# Shaping a nanobody against HapK

The target is the bacterial REDY-like protein HapK: MKERTLIVLFNLKDGVSEKDYEKWAKEVDIPIAGSLKSVRDFKLYRTEGIFGSDAVPPYQYIEVLDISDFDSLPNDIASEPKMNDVANKFQSLADSPIFLVTERFAG

The starting nanobody, numbered sequentially along its chain: QLQLVESGGGLVQAGGSMRLSCAASRNIILFELGWHRQAPGKQRELVAKIVGDKTDYADSVKGRFTISRDNTKNTVYLQMNSLKVEDTAVYYCAAENLFIGKTYWGQGTQVTVSS

Computed backbone of the complex, before any changes:
Amino acid sequence: MKERTLIVLFNLKDGVSEKDYEKWAKEVDIPIAGSLKSVRDFKLYRTEGIFGSDAVPPYQYIEVLDISDFDSLPNDIASEPKMNDVANKFQSLADSPIFLVTERFAG
Amino acid sequence: QLQLVESGGGLVQAGGSMRLSCAASRNIILFELGWHRQAPGKQRELVAKIVGDKTDYADSVKGRFTISRDNTKNTVYLQMNSLKVEDTAVYYCAAENLFIGKTYWGQGTQVTVSS
Repeated sequence: MKERTLIVLFNLKDGVSEKDYEKWAKEVDIPIAGSLKSVRDFKLYRTEGIFGSDAVPPYQYIEVLDISDFDSLPNDIASEPKMNDVANKFQSLADSPIFLVTERFAG
Repeated sequence: QLQLVESGGGLVQAGGSMRLSCAASRNIILFELGWHRQAPGKQRELVAKIVGDKTDYADSVKGRFTISRDNTKNTVYLQMNSLKVEDTAVYYCAAENLFIGKTYWGQGTQVTVSS
């Protein structure tokens, strides 16, 4: 099995409420995307700032998905009809999100 | 930003075969990949798509066309057999990010099937 950590970095689009995004994420995104077979864990983080700096953080939100089998993930997504609506909703809320596919090399 | 570049188009006799390739500028494993086509005077239509191992085809091409991918080469293919004059079109590669639904398009490659 090919373990990976998927890290998603993004800001909300102009006019999107943080409260509305966070409610949808808790009630819809995490339960549905987090239930995919190859997703062991799905955590969301709100950025509070840059350590040691008053500069504006580049990203408001960070998603961290612990993927147990990265090669199976596309099949798992395709097998869950609700994921299409989740992906479309996320697209409507997130401004040009960056998806980092990472491999744990230590720890 | 995902870039897609099609190749392999050209002129082919009816009944012949042709293979299209689409090279992606980055890893494609988390994308739905597809081929669309647009014939003169018609709207662009889906020809074939692939997500993971699951494929889907337009009725007009079932049994004749095969979509496949090689994730190690970031490439998607369309094998076209038993070509007909009505298959003449510009063929576009498409990739849709499975998490955000954003679609990226290639510039297209012309396929012309002569009788």

All structures and changes in binding described here are a model's predictions for each variant, not measurements.

## CDR1 and CDR3 at the hydrophobic patch

What happens if the binder changes L to N at position 30 and L to F at position 98? Predicted affinity is lower, so the starting design remains the parent, the best design so far. Its L30, in CDR1, rests against target L6, F70, L73 and P74, while its L98, in CDR3, meets target P74 and I77. The variant cannot be placed reliably, so its contacts are unknown, but polar asparagine probably suits this greasy patch poorly.

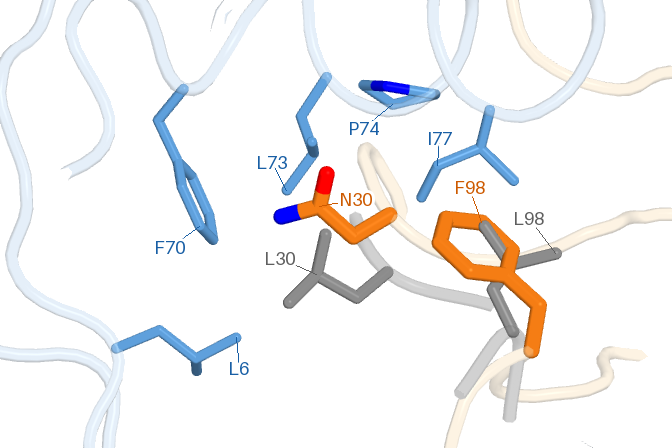
L to N at position 30 and L to F at position 98, with old side chains gray, new ones orange, and target L6, F70, L73, P74 and I77 blue. The close-ups each come from a single predicted structure, whose polar contacts are dashed; the text follows the consensus of the predictions, so the two can differ.

How about L to V at position 30, L to M at position 98 and G to D at position 101? The modelled interaction gets weaker, and no dependable binding geometry emerges. Valine is hydrophobic but may be too short to replace leucine against target F70 and L73. The flexible methionine could also matter, as could a charge where binder G101 grazed target A87, N88 and Q91.

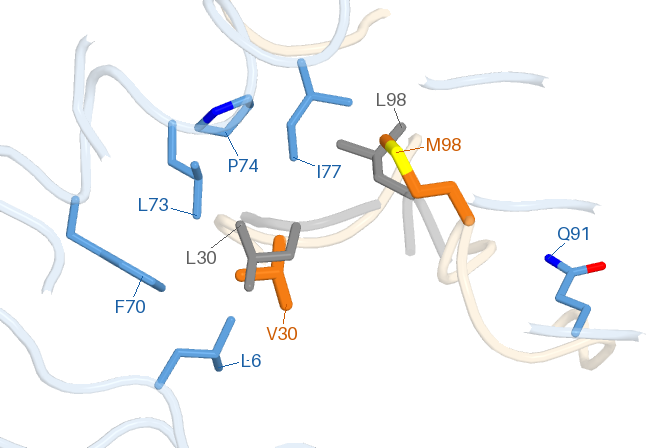
L to M at position 98 and L to V at position 30, with target L6, F70, L73, P74, I77 and Q91.

What would you expect from L to D at position 30 with K to L at position 102? The pair is predicted to be damaging. Binder K102 only brushed target Q91, so suspicion falls on position 30, where burying aspartate would mean stripping water from a charge. That remains an inference, since the variant's placement is uncertain.

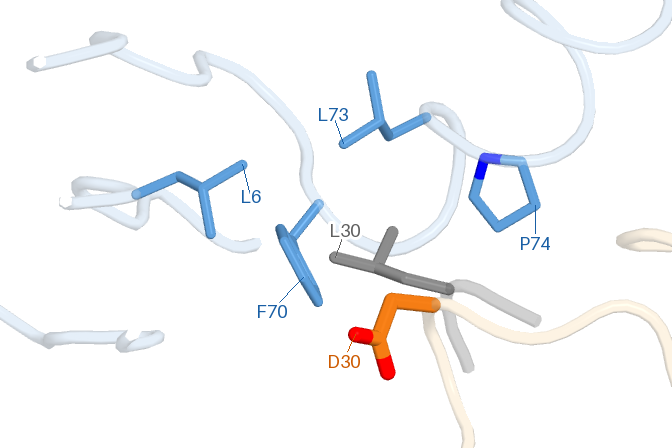
L to D at position 30, with target L6, F70, L73 and P74.

## The CDR3 tip and CDR2

Where do K to G at position 54, F to D at position 99 and I to Y at position 100 lead? They lead to lower predicted affinity, with no trustworthy arrangement of the complex. In the parent, binder F99 lies against target L6, I77, M83 and the target's own F99, and binder I100 meets target F90, Q91, P97 and F99. Binder K54 merely skims target N75. Aspartate in place of a ring among nonpolar neighbours is the likeliest problem, though it is not tested alone.

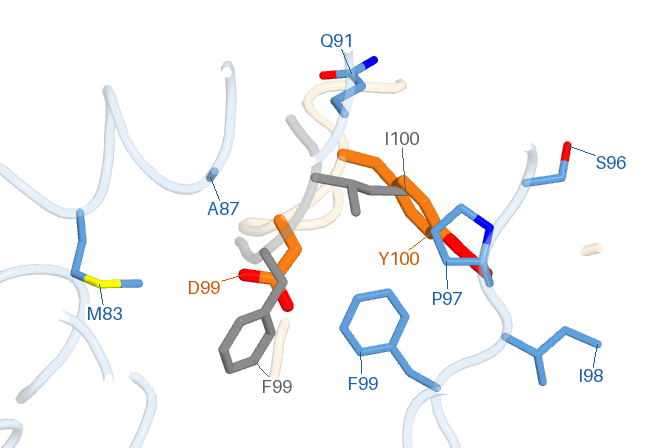
I to Y at position 100 and F to D at position 99, with target residues including M83, Q91, P97 and F99.

How does the binder take G to L at position 52, F to W at position 99 and G to H at position 101? Its modelled interaction weakens, and its position on HapK becomes unclear. Every edit adds bulk. Tryptophan may overfill the space by target I77 and M83, or the loops may resist larger residues where the glycines passed close to target P74 and N88.

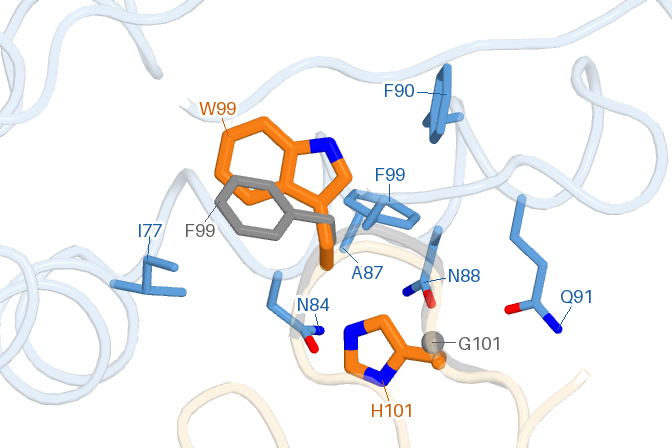
F to W at position 99 and G to H at position 101, with target residues including I77, N88, Q91 and F99.

And V to I at position 51 with F to L at position 99? Predicted affinity is higher, and this variant becomes the parent. Binder I51 sits on target A78 as valine did. Binder L99 keeps the contact with target F99 but gives up those with target L6, I77 and M83. These contacts do not explain the gain, and neither edit can claim it alone.

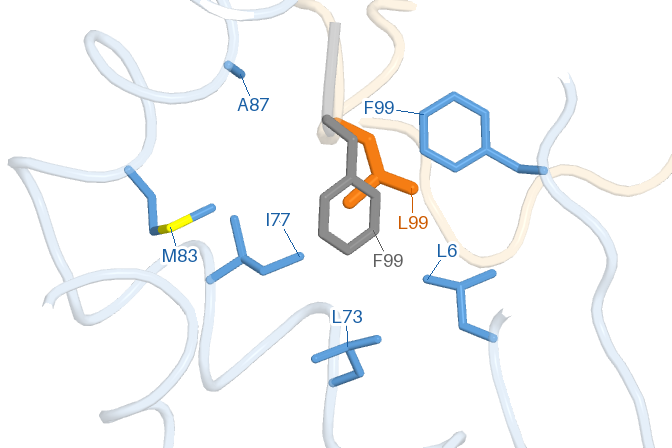
F to L at position 99, with target L6, L73, I77, M83, A87 and F99.

What follows from G to A at position 52 and D to N at position 53? These edits are predicted to be damaging and are dropped. The parent's G52 lies lightly against target P74 and N75, and its D53 makes a backbone hydrogen bond to target N75. No reliable new contacts can be read, but glycine may permit a backbone shape that even alanine disfavors.

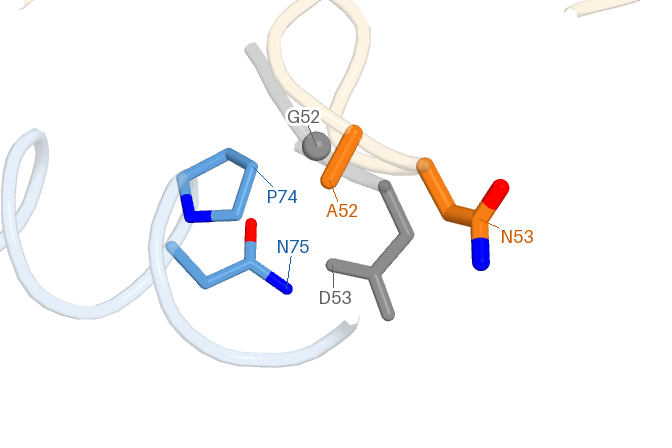
G to A at position 52 and D to N at position 53, with target P74 and N75.

Which way do L to V at position 99 and I to T at position 100 move the design? Predicted affinity falls, and the model finds no convincing fit. Binder L99 reached target F99, and binder I100 touched target F90, Q91 and F99. Both replacements are smaller and branch next to the backbone, so they may reach those aromatic rings less well.

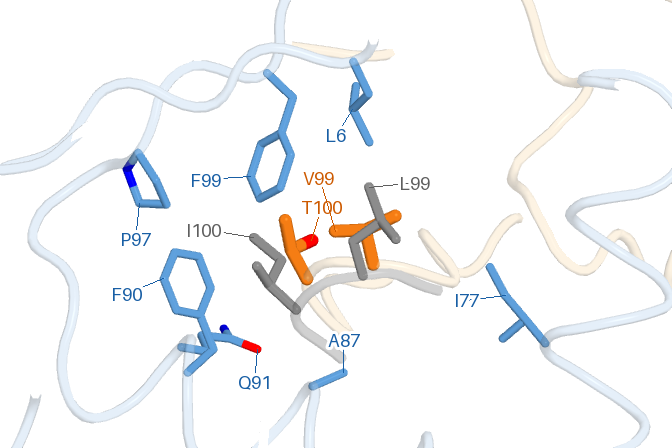
I to T at position 100 and L to V at position 99, with target residues including L6, F90, Q91 and F99.

What if the round brings G to N at position 52 and G to N at position 101? The modelled interaction is weaker, leaving the docking unresolved and the parent in place. Both glycines had only glancing contacts. Leucine, alanine and asparagine at position 52 have now all accompanied losses, suggesting that CDR2 prefers glycine there, although each came with other edits.

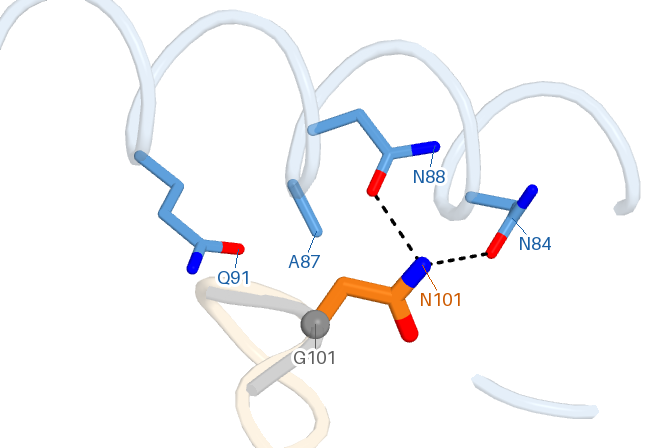
G to N at position 101, with target N84, A87, N88 and Q91.

## The CDR3 flanks and CDR1

What comes of N to F at position 97 and K to Q at position 102? Predicted affinity is much higher, and both edits carry forward. Binder N97 had no steady partner, whereas F97 lies against target F99. Binder Q102, like the lysine, only brushes target Q91, but binder G101 gains a backbone hydrogen bond to that residue. Bringing aromatic rings together buries nonpolar surface and plausibly helps, though the round does not separate the edits.

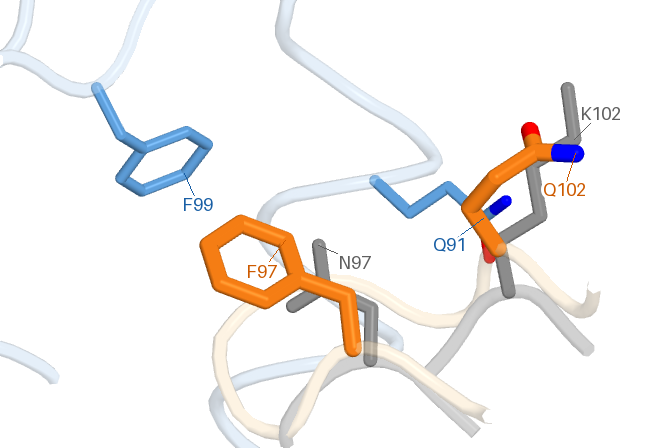
N to F at position 97 and K to Q at position 102, with target Q91 and F99.

How does this parent respond to L to E at position 30 and Q to H at position 102? The modelled interaction gets far weaker, with no credible bound arrangement. Binder L30 covered target F70, L73 and P74, while binder Q102 had little contact to lose. Glutamate probably meets the same difficulty as aspartate: a nonpolar surface offers its charge no partner.

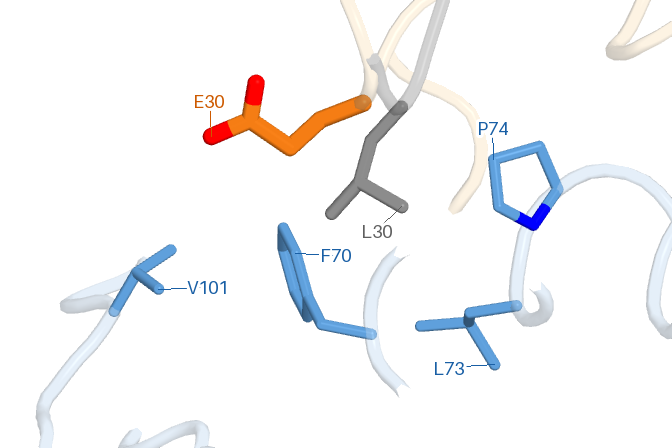
L to E at position 30, with target F70, L73, P74 and V101.

What is your guess for I to Y at position 29 with L to V at position 98? The combination is predicted to be severely damaging and is discarded. Binder Y29 keeps isoleucine's contacts with target F70 and D71, reaches target P74, and hydrogen bonds to the backbone of target F70 and D71 and to the D71 side chain. Binder V98 holds target I77 but loses P74. That loss may matter, but the contacts hardly explain so large a drop. Extra hydrogen bonds need not mean a better prediction.

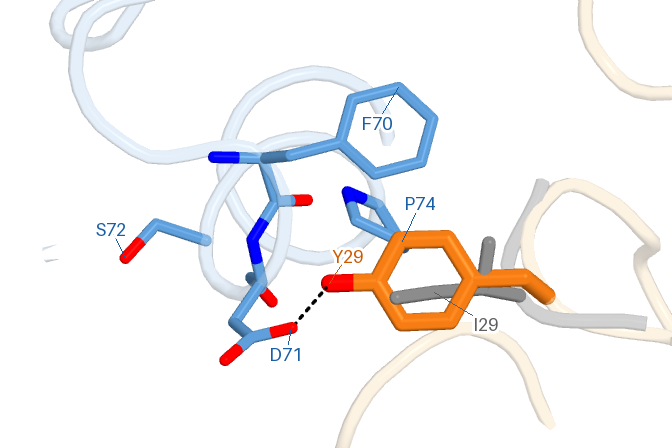
I to Y at position 29, with target F70, D71, S72 and P74.

## Along the target's helices

What do K to I at position 54 and E to R at position 96 do? They are predicted to be advantageous and join the parent. Binder K54 had come to hydrogen bond with target S79, whereas I54 only skims target N75, A78 and S79. Binder E96 had no stable contact, but R96 hydrogen bonds to target N84, and binder I100 settles against target F90 again. Arginine's long reach may help offset the lost bond.

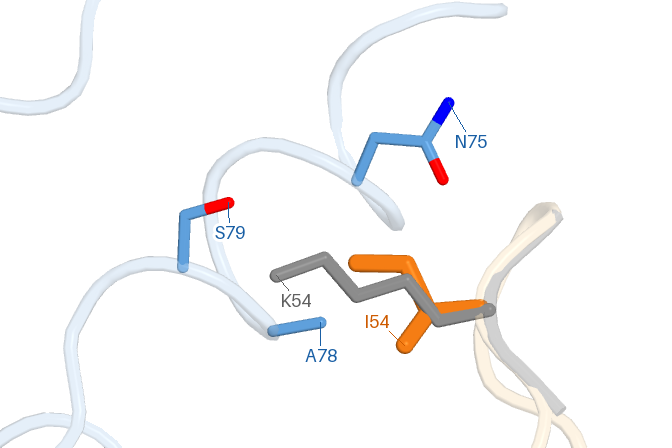
K to I at position 54, with target N75, A78 and S79.

How do I to K at position 51, R to Y at position 96 and L to Y at position 98 fare? Predicted affinity drops sharply, and the parent stands. Its I51 rested on target A78, its R96 bonded to target N84, and its L98 lay across target P74 and I77. A charge at a nonpolar contact, a lost bond or a crowded ring could each contribute, but the new complex is too uncertain to tell.

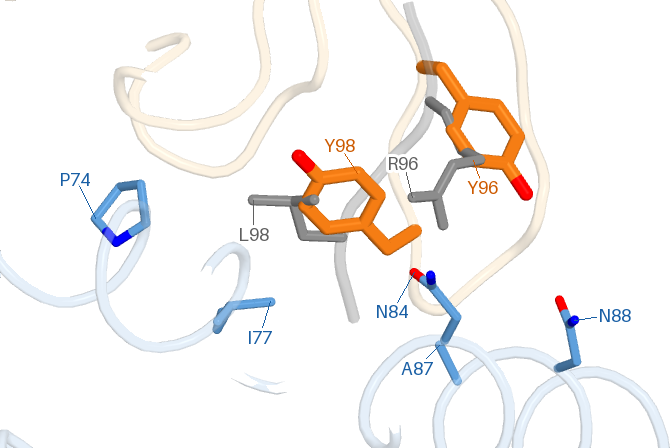
L to Y at position 98 and R to Y at position 96, with target P74, I77, N84, A87 and N88.

What about G to N at position 101 and Q to A at position 102? They are predicted to be tolerated, with about the same affinity, and are not kept. Binder N101 trades glycine's backbone hydrogen bond to target Q91 for a bond to target N88. Binder A102 still grazes target Q91, and binder I51 gains contact with target P74. Since asparagine is acceptable here, its earlier loss more likely arose at position 52, although the parent has changed.

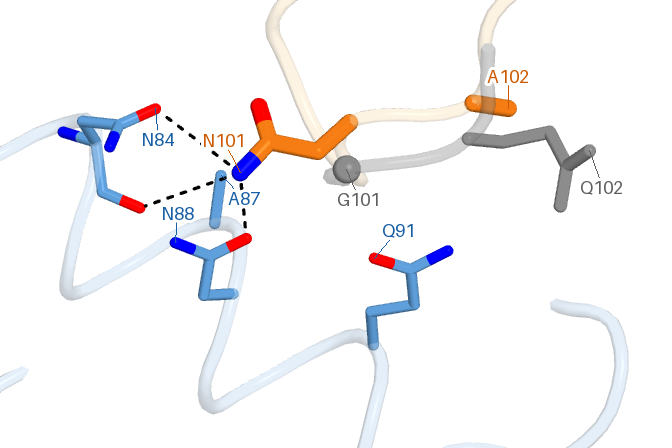
G to N at position 101 and Q to A at position 102, with target N84, A87, N88 and Q91.

Where do I to E at position 29, D to T at position 53 and I to N at position 100 take the design? The modelled interaction gets stronger, and all are kept. Binder E29 still touches target F70 and forms a salt bridge with target K2, though it lies near the like charge of target D71. Binder T53 preserves aspartate's hydrogen bonds to target N75. Binder N100 retains target F90 and F99 but lets go of Q91.

Elsewhere, binder I54 closes onto target N75, and binder R96 and Q102 gain hydrogen bonds to target N88 and Q91, respectively. The benefit may be spread across these adjustments.

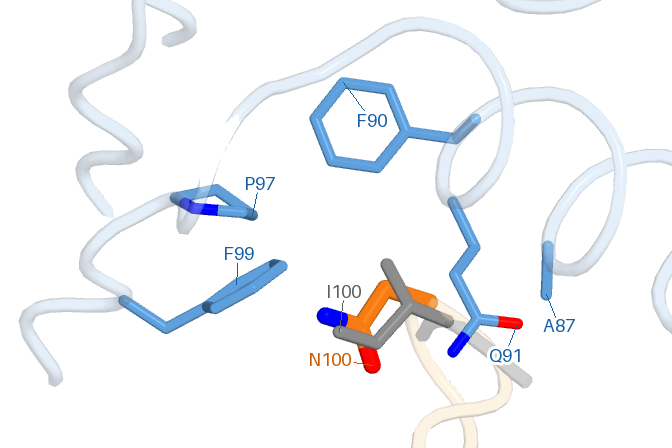
I to N at position 100, with target A87, F90, Q91, P97 and F99.

## The whole interface

That round gives the best design, with predicted affinity far higher than at the start: QLQLVESGGGLVQAGGSMRLSCAASRNIELFELGWHRQAPGKQRELVAKIIGTITDYADSVKGRFTISRDNTKNTVYLQMNSLKVEDTAVYYCAARFLLNGQTYWGQGTQVTVSS

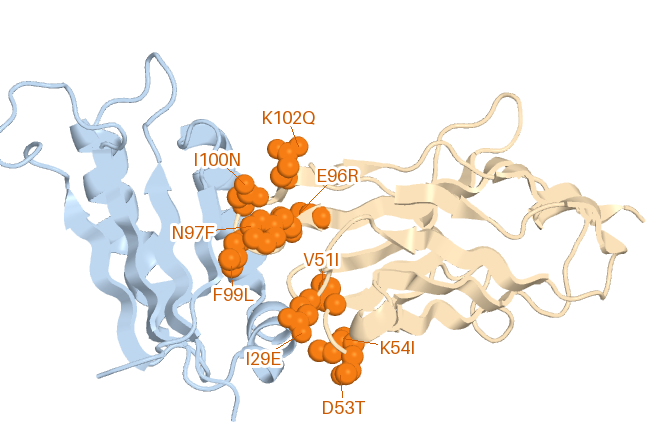
The final complex, with the target pale blue, the binder pale orange, and side chains that differ from the start as orange spheres.

What, then, does HapK want from a binder? The predictions favor a hydrophobic core: binder L30 on target F70, L73 and P74, binder L98 on target P74 and I77, and binder I51 on target A78. They also favor an aromatic ring at binder position 97 and leucine at 99, both meeting target F99.

Around that core they favor polar partners: binder E29 for target K2, binder T53 or D53 for target N75, binder R96 for target N84 and N88, and binder Q102 for target Q91. Binder position 100 can meet target F90 and F99 with either isoleucine or asparagine.

The predictions argue against polar, charged or shorter residues at binder position 30, and against replacing G52 or L98. Tyrosine at 29, lysine at 51, and aspartate, tryptophan or valine at 99 also appear only in designs with lower predicted affinity. Because every round combines edits, these preferences are inferred from patterns rather than isolated effects.